Interviewer: What surface does the binder cover on this target, a DUF2795 domain-containing protein from Paraburkholderia unamae?

Designer: A largely helical patch, where small glycines lie among hydrophobic side chains, with polar and charged residues around the edge.

Interviewer: The target sequence is: MPASSIPEEPIDLQFSDVLREVRWPANKDELVDAARTAGASNEVLGILDGMPEQDYPNVDSVTRLIGSNYGPGIGA

The starting antibody Fv is: VH: EVQLVESGGGLVQPGGSLRLSCAASGFTLSSYYMHWVRQAPGKGLEWVASIRADDDYTSYADSVKGRFTISADTSKNTAYLQMNSLRAEDTAVYYCARPDFPILFDGTIFPEGYWGQGTLVTVSS VL: DIQMTQSPSSLSASVGDRVTITCRASQSIDTRLAWYQQKPGKAPKLLIYSARILRSGVPSRFSGSRSGTDFTLTISSLQPEDFATYYCQQHYSTPLTFGQGTKVEIK

Folding the sequences together gives this model.
């Protein structure tokens, strides 16, 4: 890709990038902060911010929750 | 690109009826809450009604309950506001609005990132 | 119903000034507070949601904060294009109530 034109990553890749670097357990505010640091899109920030306030023990607890609300194909 | 276009505003006598339309493009209406918000001339913003198009859940401001009906036609990707028994105090610019995010979690409401241009409703003798 | 009390109703400030607008909720709304900017003849523009999250494309001079049921919009260095009316809105539960608005006038 040209160095001056880098398209925004697909949403599922952005989630992947954010969740890979998280120190678990994490709450939604910590996930939102991690996403901000990773440069995630406003859509990713909003989804993470909308999650219930609780401690999430691992990446699976987050991806299952997000998948159940979007259904099959989350991150499309 | 997300667009919302209101239509159907105009001059109407008290007691009359109008139907406003909000034609949506760039997204699937059934994935979002849709809202109507109005603004009387020189006044602030007032929420009017909301619909969750996927399950027909609706809610209304007390000032319009029983007189206005919000609906959605997913085949036309259009939301509607049927306004009956109109009063002078209903005079306003009516905006349709969509949240930045689709329906994700029960009980989570996101604020309106996308707004139409507004359609003026004037209720006057 | 959740009432949003916004203050001040208007203010005048110079370019470069720090401007602060406040909103108080009549009951707990968690973090579910949005800030909108509206210019005459235009639809509102969402600036901030969930008290502190800046919408993409909004200049970084805008920020939001929360202390209990008290919420603040800050413009760190006022610009000529920031002349507008600002509204808070709770997005916790219906009815989705707005504050009364704050008109910001540039000297």
């Amino acid at each position: 890709m040209p160095a001056s034109s880098i398209p925004e990553e697909p949403i599922d890749l952005q989630f992947s990038d954010v969740l890979r670097e998280v120190r678990w357990p994490a709450n939604k505010d910590e996930l939102v902060d991690a996403a901000r640091t990773a440069g995630a899109s406003n859509e990713v920030l909003g989804i993470l911010d909308g999650m219930p306030e609780q401690d999430y023990p691992n990446v699976d607890s987050v991806t299952r929750l997000i998948g159940s609300n979007y259904g099959p194909g989350i991150g499309a | 690109e997300v667009q919302l276009v209101e239509s159907g505003g105009g001059l109407v006598q008290p007691g009359g009826s109008l139907r406003l339309s909000c034609a949506a493009s760039g997204f699937t209406l059934s994935s979002y809450y849709m809202h109507w918000v109005r603004q009387a001339p020189g006044k602030g913003l007032e929420w009017v009604a909301s619909i969750r198009a996927d399950d027909d859940y609706t809610s209304y401001a007390d000032s319009v309950k029983g007189r206005f009906t919000i609906s959605a036609d997913t085949s036309k990707n259009t939301a509607y506001l049927q306004m009956n028994s109109l009063r002078a105090e209903d005079t306003a610019v009516y905006y349709c609005a969509r949240p930045d995010f689709p329906i994700l979690f029960d009980g989570t409401i996101f604020p309106e990132g996308y707004w139409g241009q507004g359609t003026l409703v004037t209720v006057s003798s | 119903d959740i009432q949003m009390t916004q203050s001040p109703s208007s203010l005048s400030a110079s370019v470069g000034d720090r401007v602060t607008i406040t909103c108080r909720a009549s009951q707990s709304i968690d973090t579910r507070l949005a800030w909108y900017q509206q210019k005459p003849g235009k639809a509102p523009k969402l600036l901030i949601y969930s008290a502190r999250i800046l919408r993409s494309g909004v200049p970084s001079r805008f920020s939001g904060s929360r202390s209990g049921t008290d919420f603040t919009l800050t413009i760190s260095s006022l610009q000529p294009e920031d002349f507008a009316t600002y509204y808070c809105q709770q997005h916790y539960s219906t009815p989705l109530t707005f504050g009364q608005g704050t008109k910001v006038e540039i000297k």

How should we read the results?

Designer: All structures and binding effects here are computed, not measured. HC and LC are the binder's heavy and light chains, and numbering is sequential along each chain. Each mutant is compared with the reference, the best design so far.

Interviewer: What does HC Glu112 to Phe do?

Designer: Glu112, in CDR-H3, has no stable contact with the target. With Phe, predicted binding is weaker. The mutant has no reliable pose, and the contacts don't explain why.

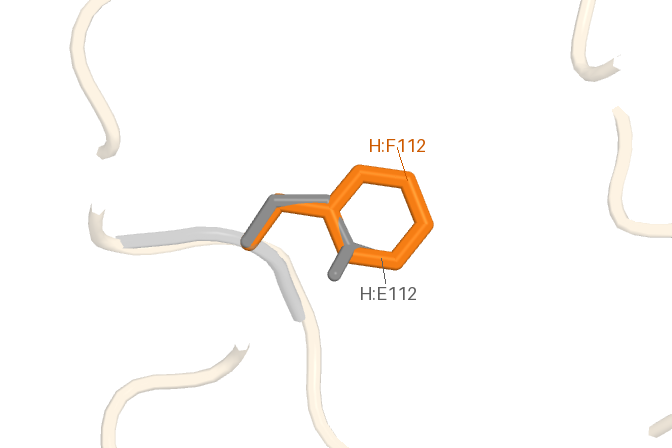
HC Glu112 to Phe, with the old side chain gray and the new one orange; target residues, blue in these close-ups, are too distant to appear. The close-ups each come from a single predicted structure, whose polar contacts are dashed; a bond that most other predictions lack is treated as absent in the text.

Interviewer: And HC Leu104 to Phe with HC Phe110 to Val?

Designer: Leu104 rests against target Ile47 and Tyr70, its backbone hydrogen-bonding to Asn69, while Phe110 covers target Gly46. The pair ranks lower. Its placement is uncertain, but enlarging one side chain and shrinking the other may spoil the loop's fit.

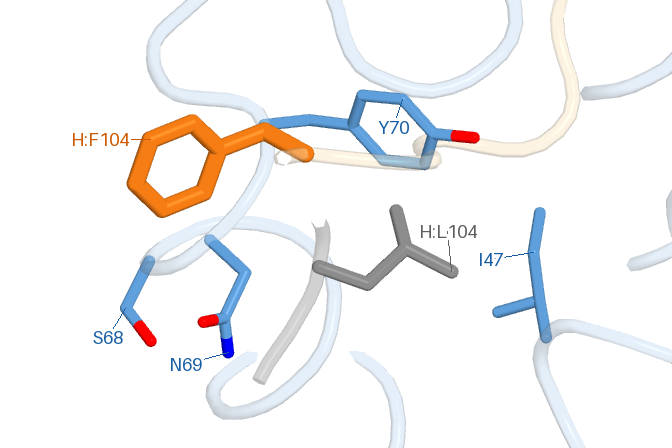
HC Leu104 to Phe, near target Ile47, Asn69 and Tyr70.

Interviewer: What about LC Arg32 to His and LC Arg52 to Pro?

Designer: Arg32 forms a salt bridge with target Asp49 and hydrogen-bonds to its backbone, near the like-charged Lys28. Arg52 pairs with target Asp33 and makes a backbone hydrogen bond with Arg36, another like charge. Predicted affinity falls, with no dependable pose. Losing positive partners for the aspartates could be responsible, as could proline's constraint on the backbone.

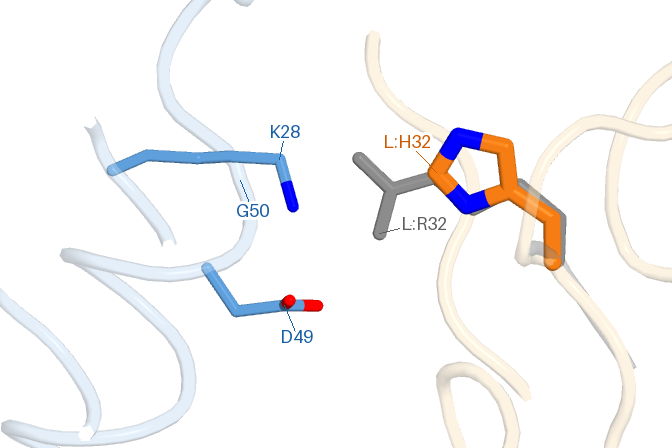
LC Arg32 to His, beside target Lys28, Asp49 and Gly50.

Interviewer: Suppose HC Phe101 and HC Phe110 both go to Tyr?

Designer: Phe101 lies against target Asn42, Glu43 and Gly46, and Phe110 shares Gly46. This mutant is inferior by the score. Its contacts are unresolved, though burying a hydroxyl without a hydrogen-bond partner would be costly at either site.

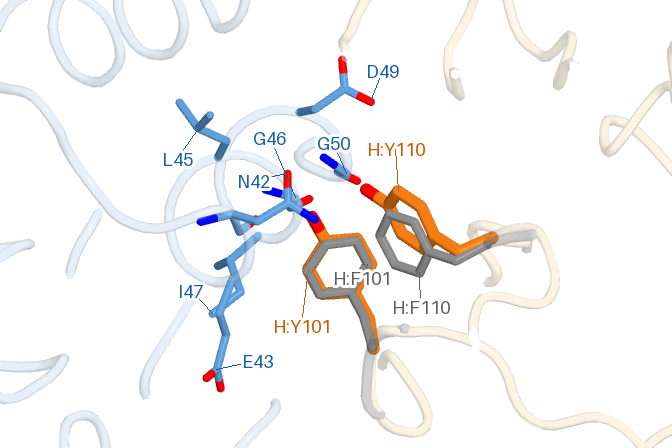
HC Phe101 to Tyr and HC Phe110 to Tyr, along target Asn42, Glu43, Gly46 and Gly50.

Interviewer: How do HC Thr108 to Lys and LC Tyr49 to Lys fare?

Designer: Thr108 hydrogen-bonds to the backbone of target Gly50. Tyr49, a framework residue, does likewise with target Asn42 and leans on Gly46. The mutant ranks lower and cannot be placed with confidence. Long, charged lysines may be poor substitutes so close to the target's backbone.

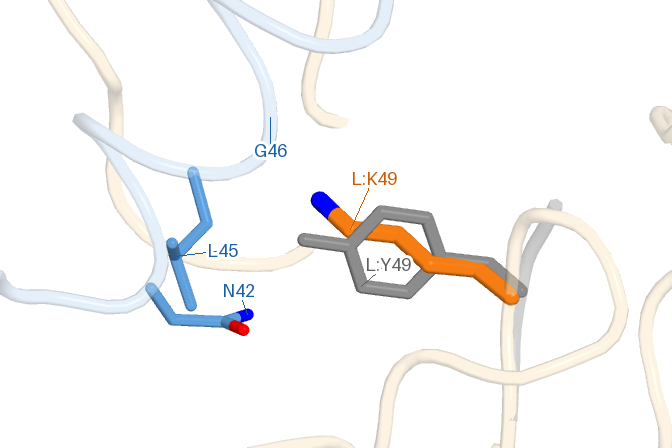
LC Tyr49 to Lys, near target Asn42, Leu45 and Gly46.

Interviewer: Take HC Ile103 to Arg with LC Ser50 to Arg.

Designer: Ile103 has no lasting target contact, while Ser50 hydrogen-bonds to target Asp49. Predicted binding is weaker, and the pose is uncertain. Arginine complements aspartate in charge, but perhaps lacks room where a serine fits.

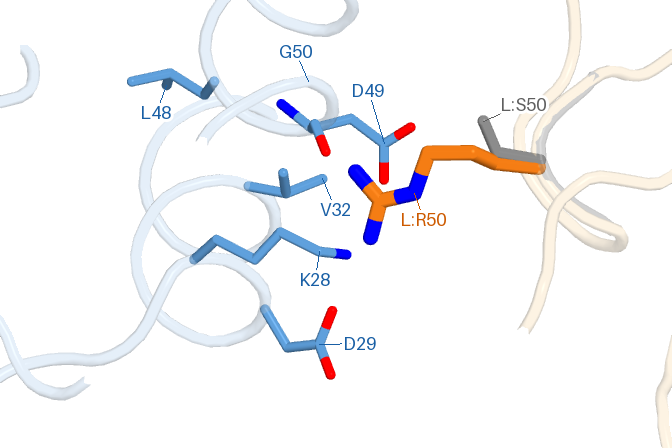
LC Ser50 to Arg, with target Lys28, Asp29 and Asp49.

Interviewer: What happens with HC Phe110 to Met alone?

Designer: That replaces the ring over target Gly46, and predicted affinity falls. No trustworthy pose emerges. Glycine leaves the helix backbone exposed, and a flat ring may cover it better than a flexible chain does.

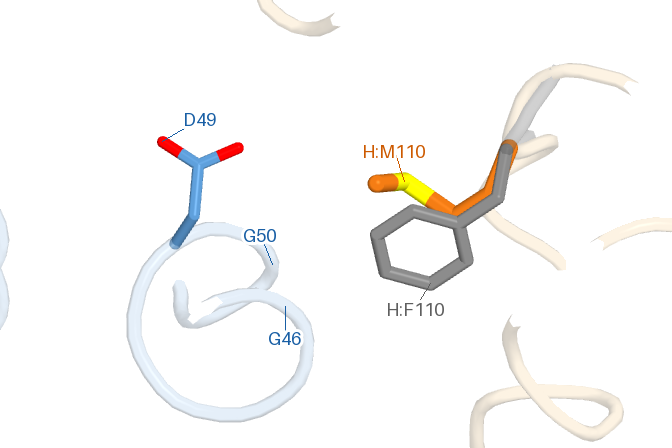
HC Phe110 to Met, facing target Gly46, Asp49 and Gly50.

Interviewer: And HC Phe105 to Trp with LC Ser56 to Thr?

Designer: Phe105 sits among target Gly50, Met51, Leu65 and Asn69, and Ser56 touches target Asn42. The combination is inferior by the score, without a well-defined pose. Both replacements add bulk, so crowding is possible, but neither can be singled out.

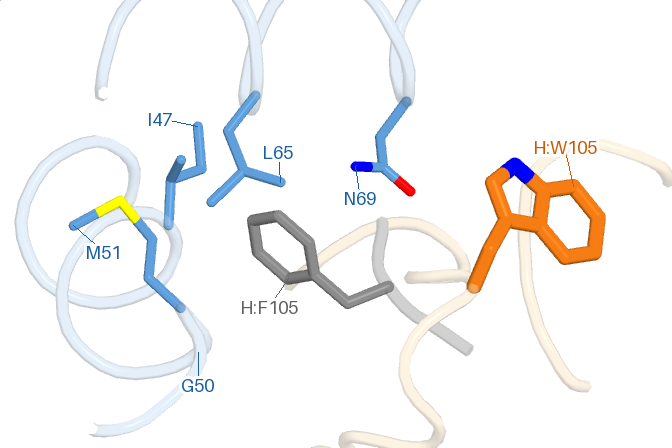
HC Phe105 to Trp, among target Ile47, Gly50, Met51, Leu65 and Asn69.

Interviewer: What of HC Phe101 to Trp plus LC Leu54 to Tyr?

Designer: Phe101 meets target Asn42, Glu43 and Gly46, whereas Leu54 only grazes target Arg36 and Asn42. Together the mutations rank lower. The new contacts are unclear; either large ring might fit its surroundings poorly.

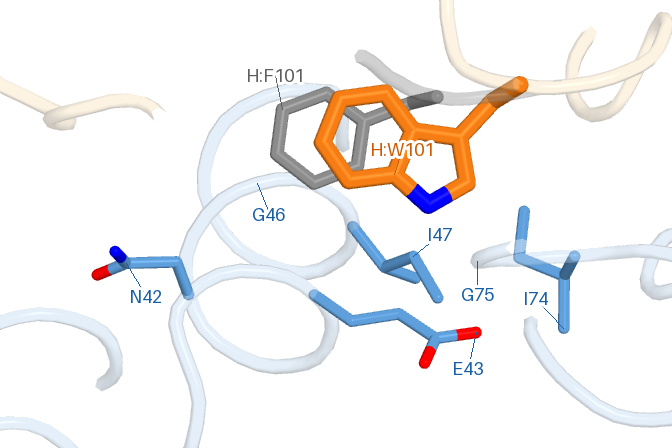
HC Phe101 to Trp, near target Asn42, Glu43, Gly46 and Ile47.

Interviewer: How about HC Phe110 to Ile with LC Ser93 to Gly?

Designer: Phe110 covers target Gly46, and Ser93 makes no consistent target contact. Predicted binding is weaker, again with an unreliable pose. As with Met, being hydrophobic may not be enough to replace the ring, although the new glycine could also loosen CDR-L3.

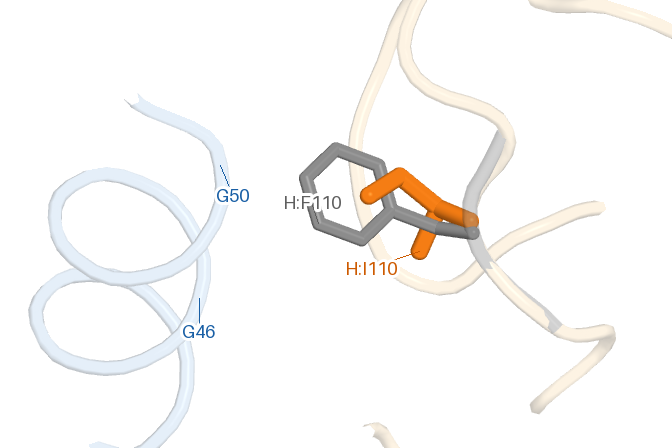
HC Phe110 to Ile, opposite target Gly46 and Gly50.

Interviewer: What comes of LC Ile53 to Leu and LC His91 to Tyr?

Designer: Ile53 rests on target Asp49, and His91 has no regular target contact. Predicted affinity rises sharply, and this becomes the reference. The pose shifts, with Leu53 against target Asn42 and Leu45, and Tyr91 still making no steady contact. HC Phe101 trades target Asn42 and Gly46 for Ile47, and HC Phe110 leaves Gly46. HC Phe105 gains target Pro52, and HC Ile103 gains a backbone hydrogen bond with target Asn69. Better hydrophobic matching may explain the gain, but either mutation could drive the shift.

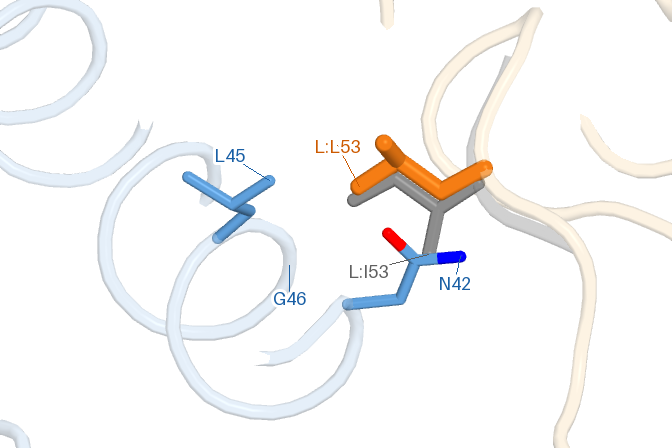
LC Ile53 to Leu, by target Asn42, Leu45 and Gly46, with the old binder laid onto the new pose.

Interviewer: From there, what does HC Asp100 to Leu do?

Designer: Asp100 has no stable target contact. The mutant ranks higher and takes over as the reference. Leu100 has none either, but neighboring HC Phe101 regains target Gly46. The benefit is presumably indirect, perhaps through the shape of CDR-H3.

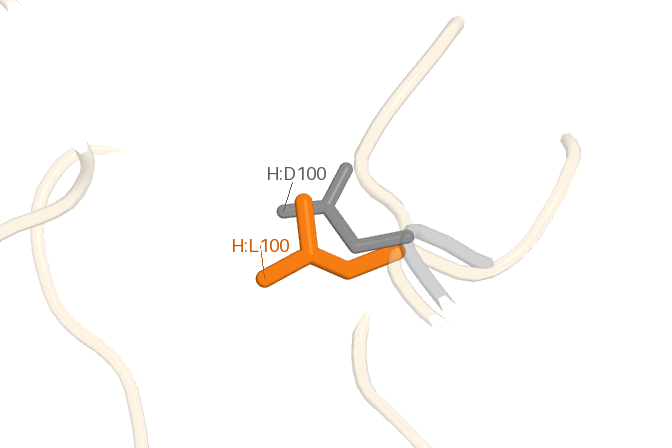
HC Asp100 to Leu, with no target residue close enough to draw.

Interviewer: And HC Glu112 to Phe, now with LC Arg32 to Lys?

Designer: Glu112 still makes no steady contact. Arg32, in this pose, hydrogen-bonds to the backbone of target Asp49 and Met51 and touches Gly50. Predicted binding is stronger, so both mutations carry forward. Lys32 lies against Asp49, keeps that backbone bond and adds a salt bridge, despite target Lys28 nearby. Phe112 has no persistent contact. The salt bridge is a plausible cause, but Phe112 alone ranks lower only in the starting design, so its contribution here is unknown.

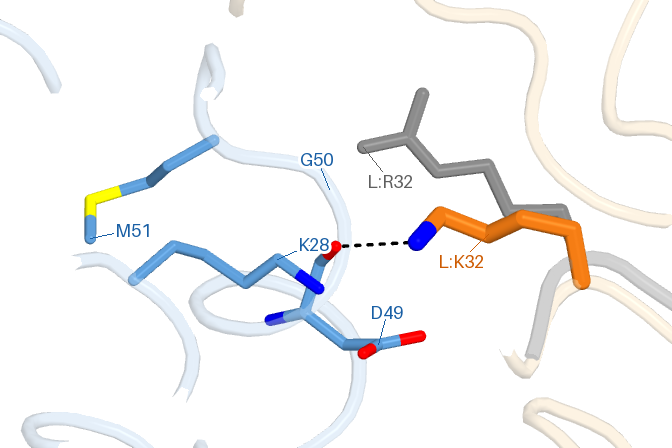
LC Arg32 to Lys, beside target Lys28, Asp49, Gly50 and Met51.

Interviewer: What about HC Phe105 to Pro with LC Ser56 to Leu?

Designer: Phe105 now nestles among target Ile47, Gly50, Met51, Pro52, Leu65 and Ile66, while Ser56 just brushes target Glu43. Predicted affinity is about unchanged, and the reference stays. Pro105 keeps only Leu65, and Leu56 reaches target Ser4 as the pose shifts. HC Phe101 and the backbone of HC Pro102 engage target Tyr70. HC Leu104 exchanges target Ile47 and Asn69 for Gly50, and HC Thr108 loses its hydrogen bond. The new contacts seem to offset the lost ones.

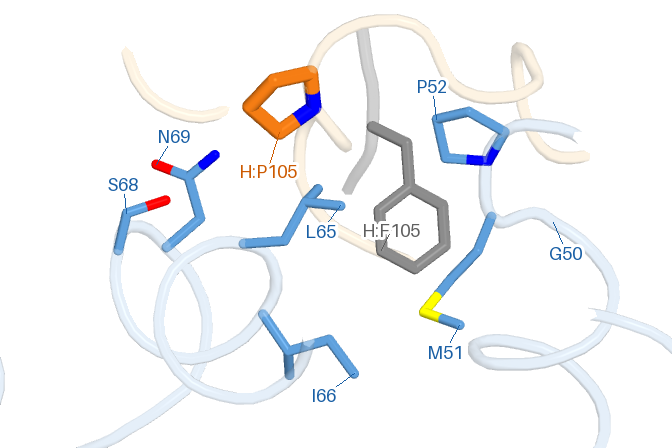
HC Phe105 to Pro, near target Gly50, Met51, Pro52, Leu65 and Ile66.

Interviewer: Consider LC Thr31 to Asp and LC Ser50 to Asn.

Designer: Both original residues hydrogen-bond to target Asp49. This mutant is far inferior by the score. Asn50 retains a hydrogen bond and presses against Asp49, but Asp31 swaps its bond for a close like charge. LC Asp30 also loses its salt bridge to target Lys28, and HC Phe110 loses target Gly50. Repulsion between the aspartates is a likely contributor, though Asn50 may share responsibility.

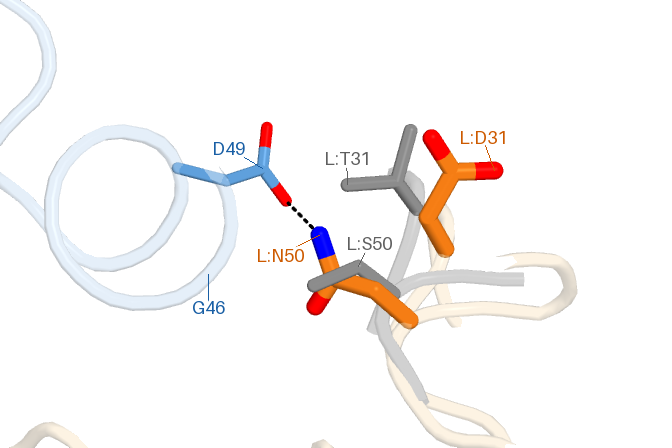
LC Ser50 to Asn and LC Thr31 to Asp, with target Gly46 and Asp49.

Interviewer: What follows from HC Phe101 to Gly with LC Thr94 to Asp?

Designer: Phe101 spans target Glu43, Gly46 and Ile47, and Thr94 has no consistent target contact. Predicted binding is much weaker, with no dependable pose. Removing the ring probably leaves that patch uncovered and the loop more flexible, although the added charge could matter too.

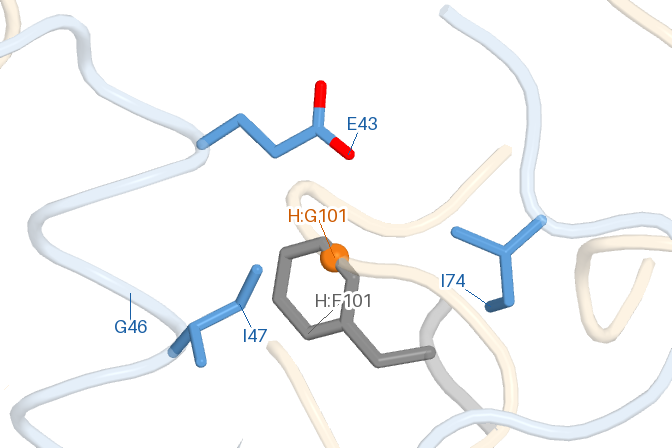
HC Phe101 to Gly, near target Glu43, Gly46 and Ile47.

Interviewer: And LC Tyr49 to Thr with LC Ser50 to Thr?

Designer: Tyr49 hydrogen-bonds to the backbone of target Asn42 and Glu43 and lies against Asn42 and Gly46. Ser50 hydrogen-bonds to target Asp49. Predicted affinity falls steeply. Thr49 makes no steady contact, Thr50 touches Asp49 without the hydrogen bond, and LC Asp30 loses its salt bridge to target Lys28. Threonine apparently lacks tyrosine's reach, and its extra methyl may disturb the geometry that serine achieves.

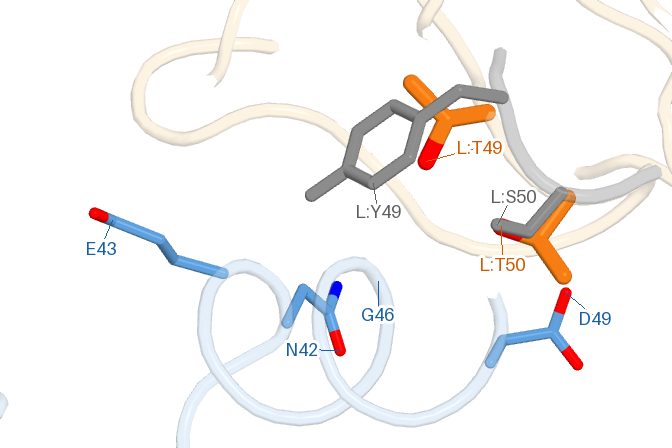
LC Tyr49 to Thr and LC Ser50 to Thr, along target Asn42, Glu43, Gly46 and Asp49.

Interviewer: Which design is best overall?

Designer: The one combining HC Asp100 to Leu, HC Glu112 to Phe, LC Arg32 to Lys, LC Ile53 to Leu and LC His91 to Tyr. It ranks far higher than the start, with a confidently predicted interface.

Its sequence is: VH: EVQLVESGGGLVQPGGSLRLSCAASGFTLSSYYMHWVRQAPGKGLEWVASIRADDDYTSYADSVKGRFTISADTSKNTAYLQMNSLRAEDTAVYYCARPLFPILFDGTIFPFGYWGQGTLVTVSS VL: DIQMTQSPSSLSASVGDRVTITCRASQSIDTKLAWYQQKPGKAPKLLIYSARLLRSGVPSRFSGSRSGTDFTLTISSLQPEDFATYYCQQYYSTPLTFGQGTKVEIK

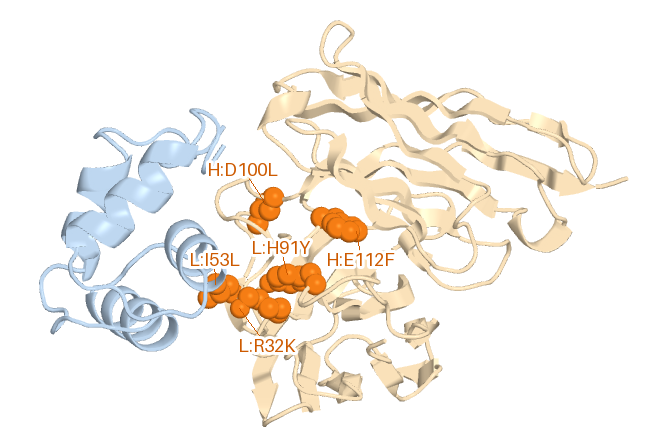
The final complex, with the target pale blue, the binder pale orange and side chains that differ from the start as orange spheres.

Interviewer: So what does this target want from a binder?

Designer: The predictions favor hydrophobic cover over target Gly46, Ile47 and Gly50, supplied by phenylalanines at HC 101 and 110. HC Leu104 and Phe105 extend it toward target Tyr70 and Leu65, though a mutant with Pro105 holds level in a shifted pose. HC Thr108 and LC Tyr49 provide hydrogen bonds to the target's backbone, and LC Leu53 meets target Leu45.

Around target Asp49, they favor small hydroxyl donors, LC Thr31 and Ser50, alongside the positive LC Lys32, while LC Asp30 pairs with target Lys28. Positions without direct contact also count, as HC Leu100 shows.

They argue against an added negative charge beside Asp49, bulkier residues at LC 50, and replacing HC Phe101, HC Phe110 or LC Tyr49. Most of that evidence comes from paired mutations, so the verdict on any single position is tentative.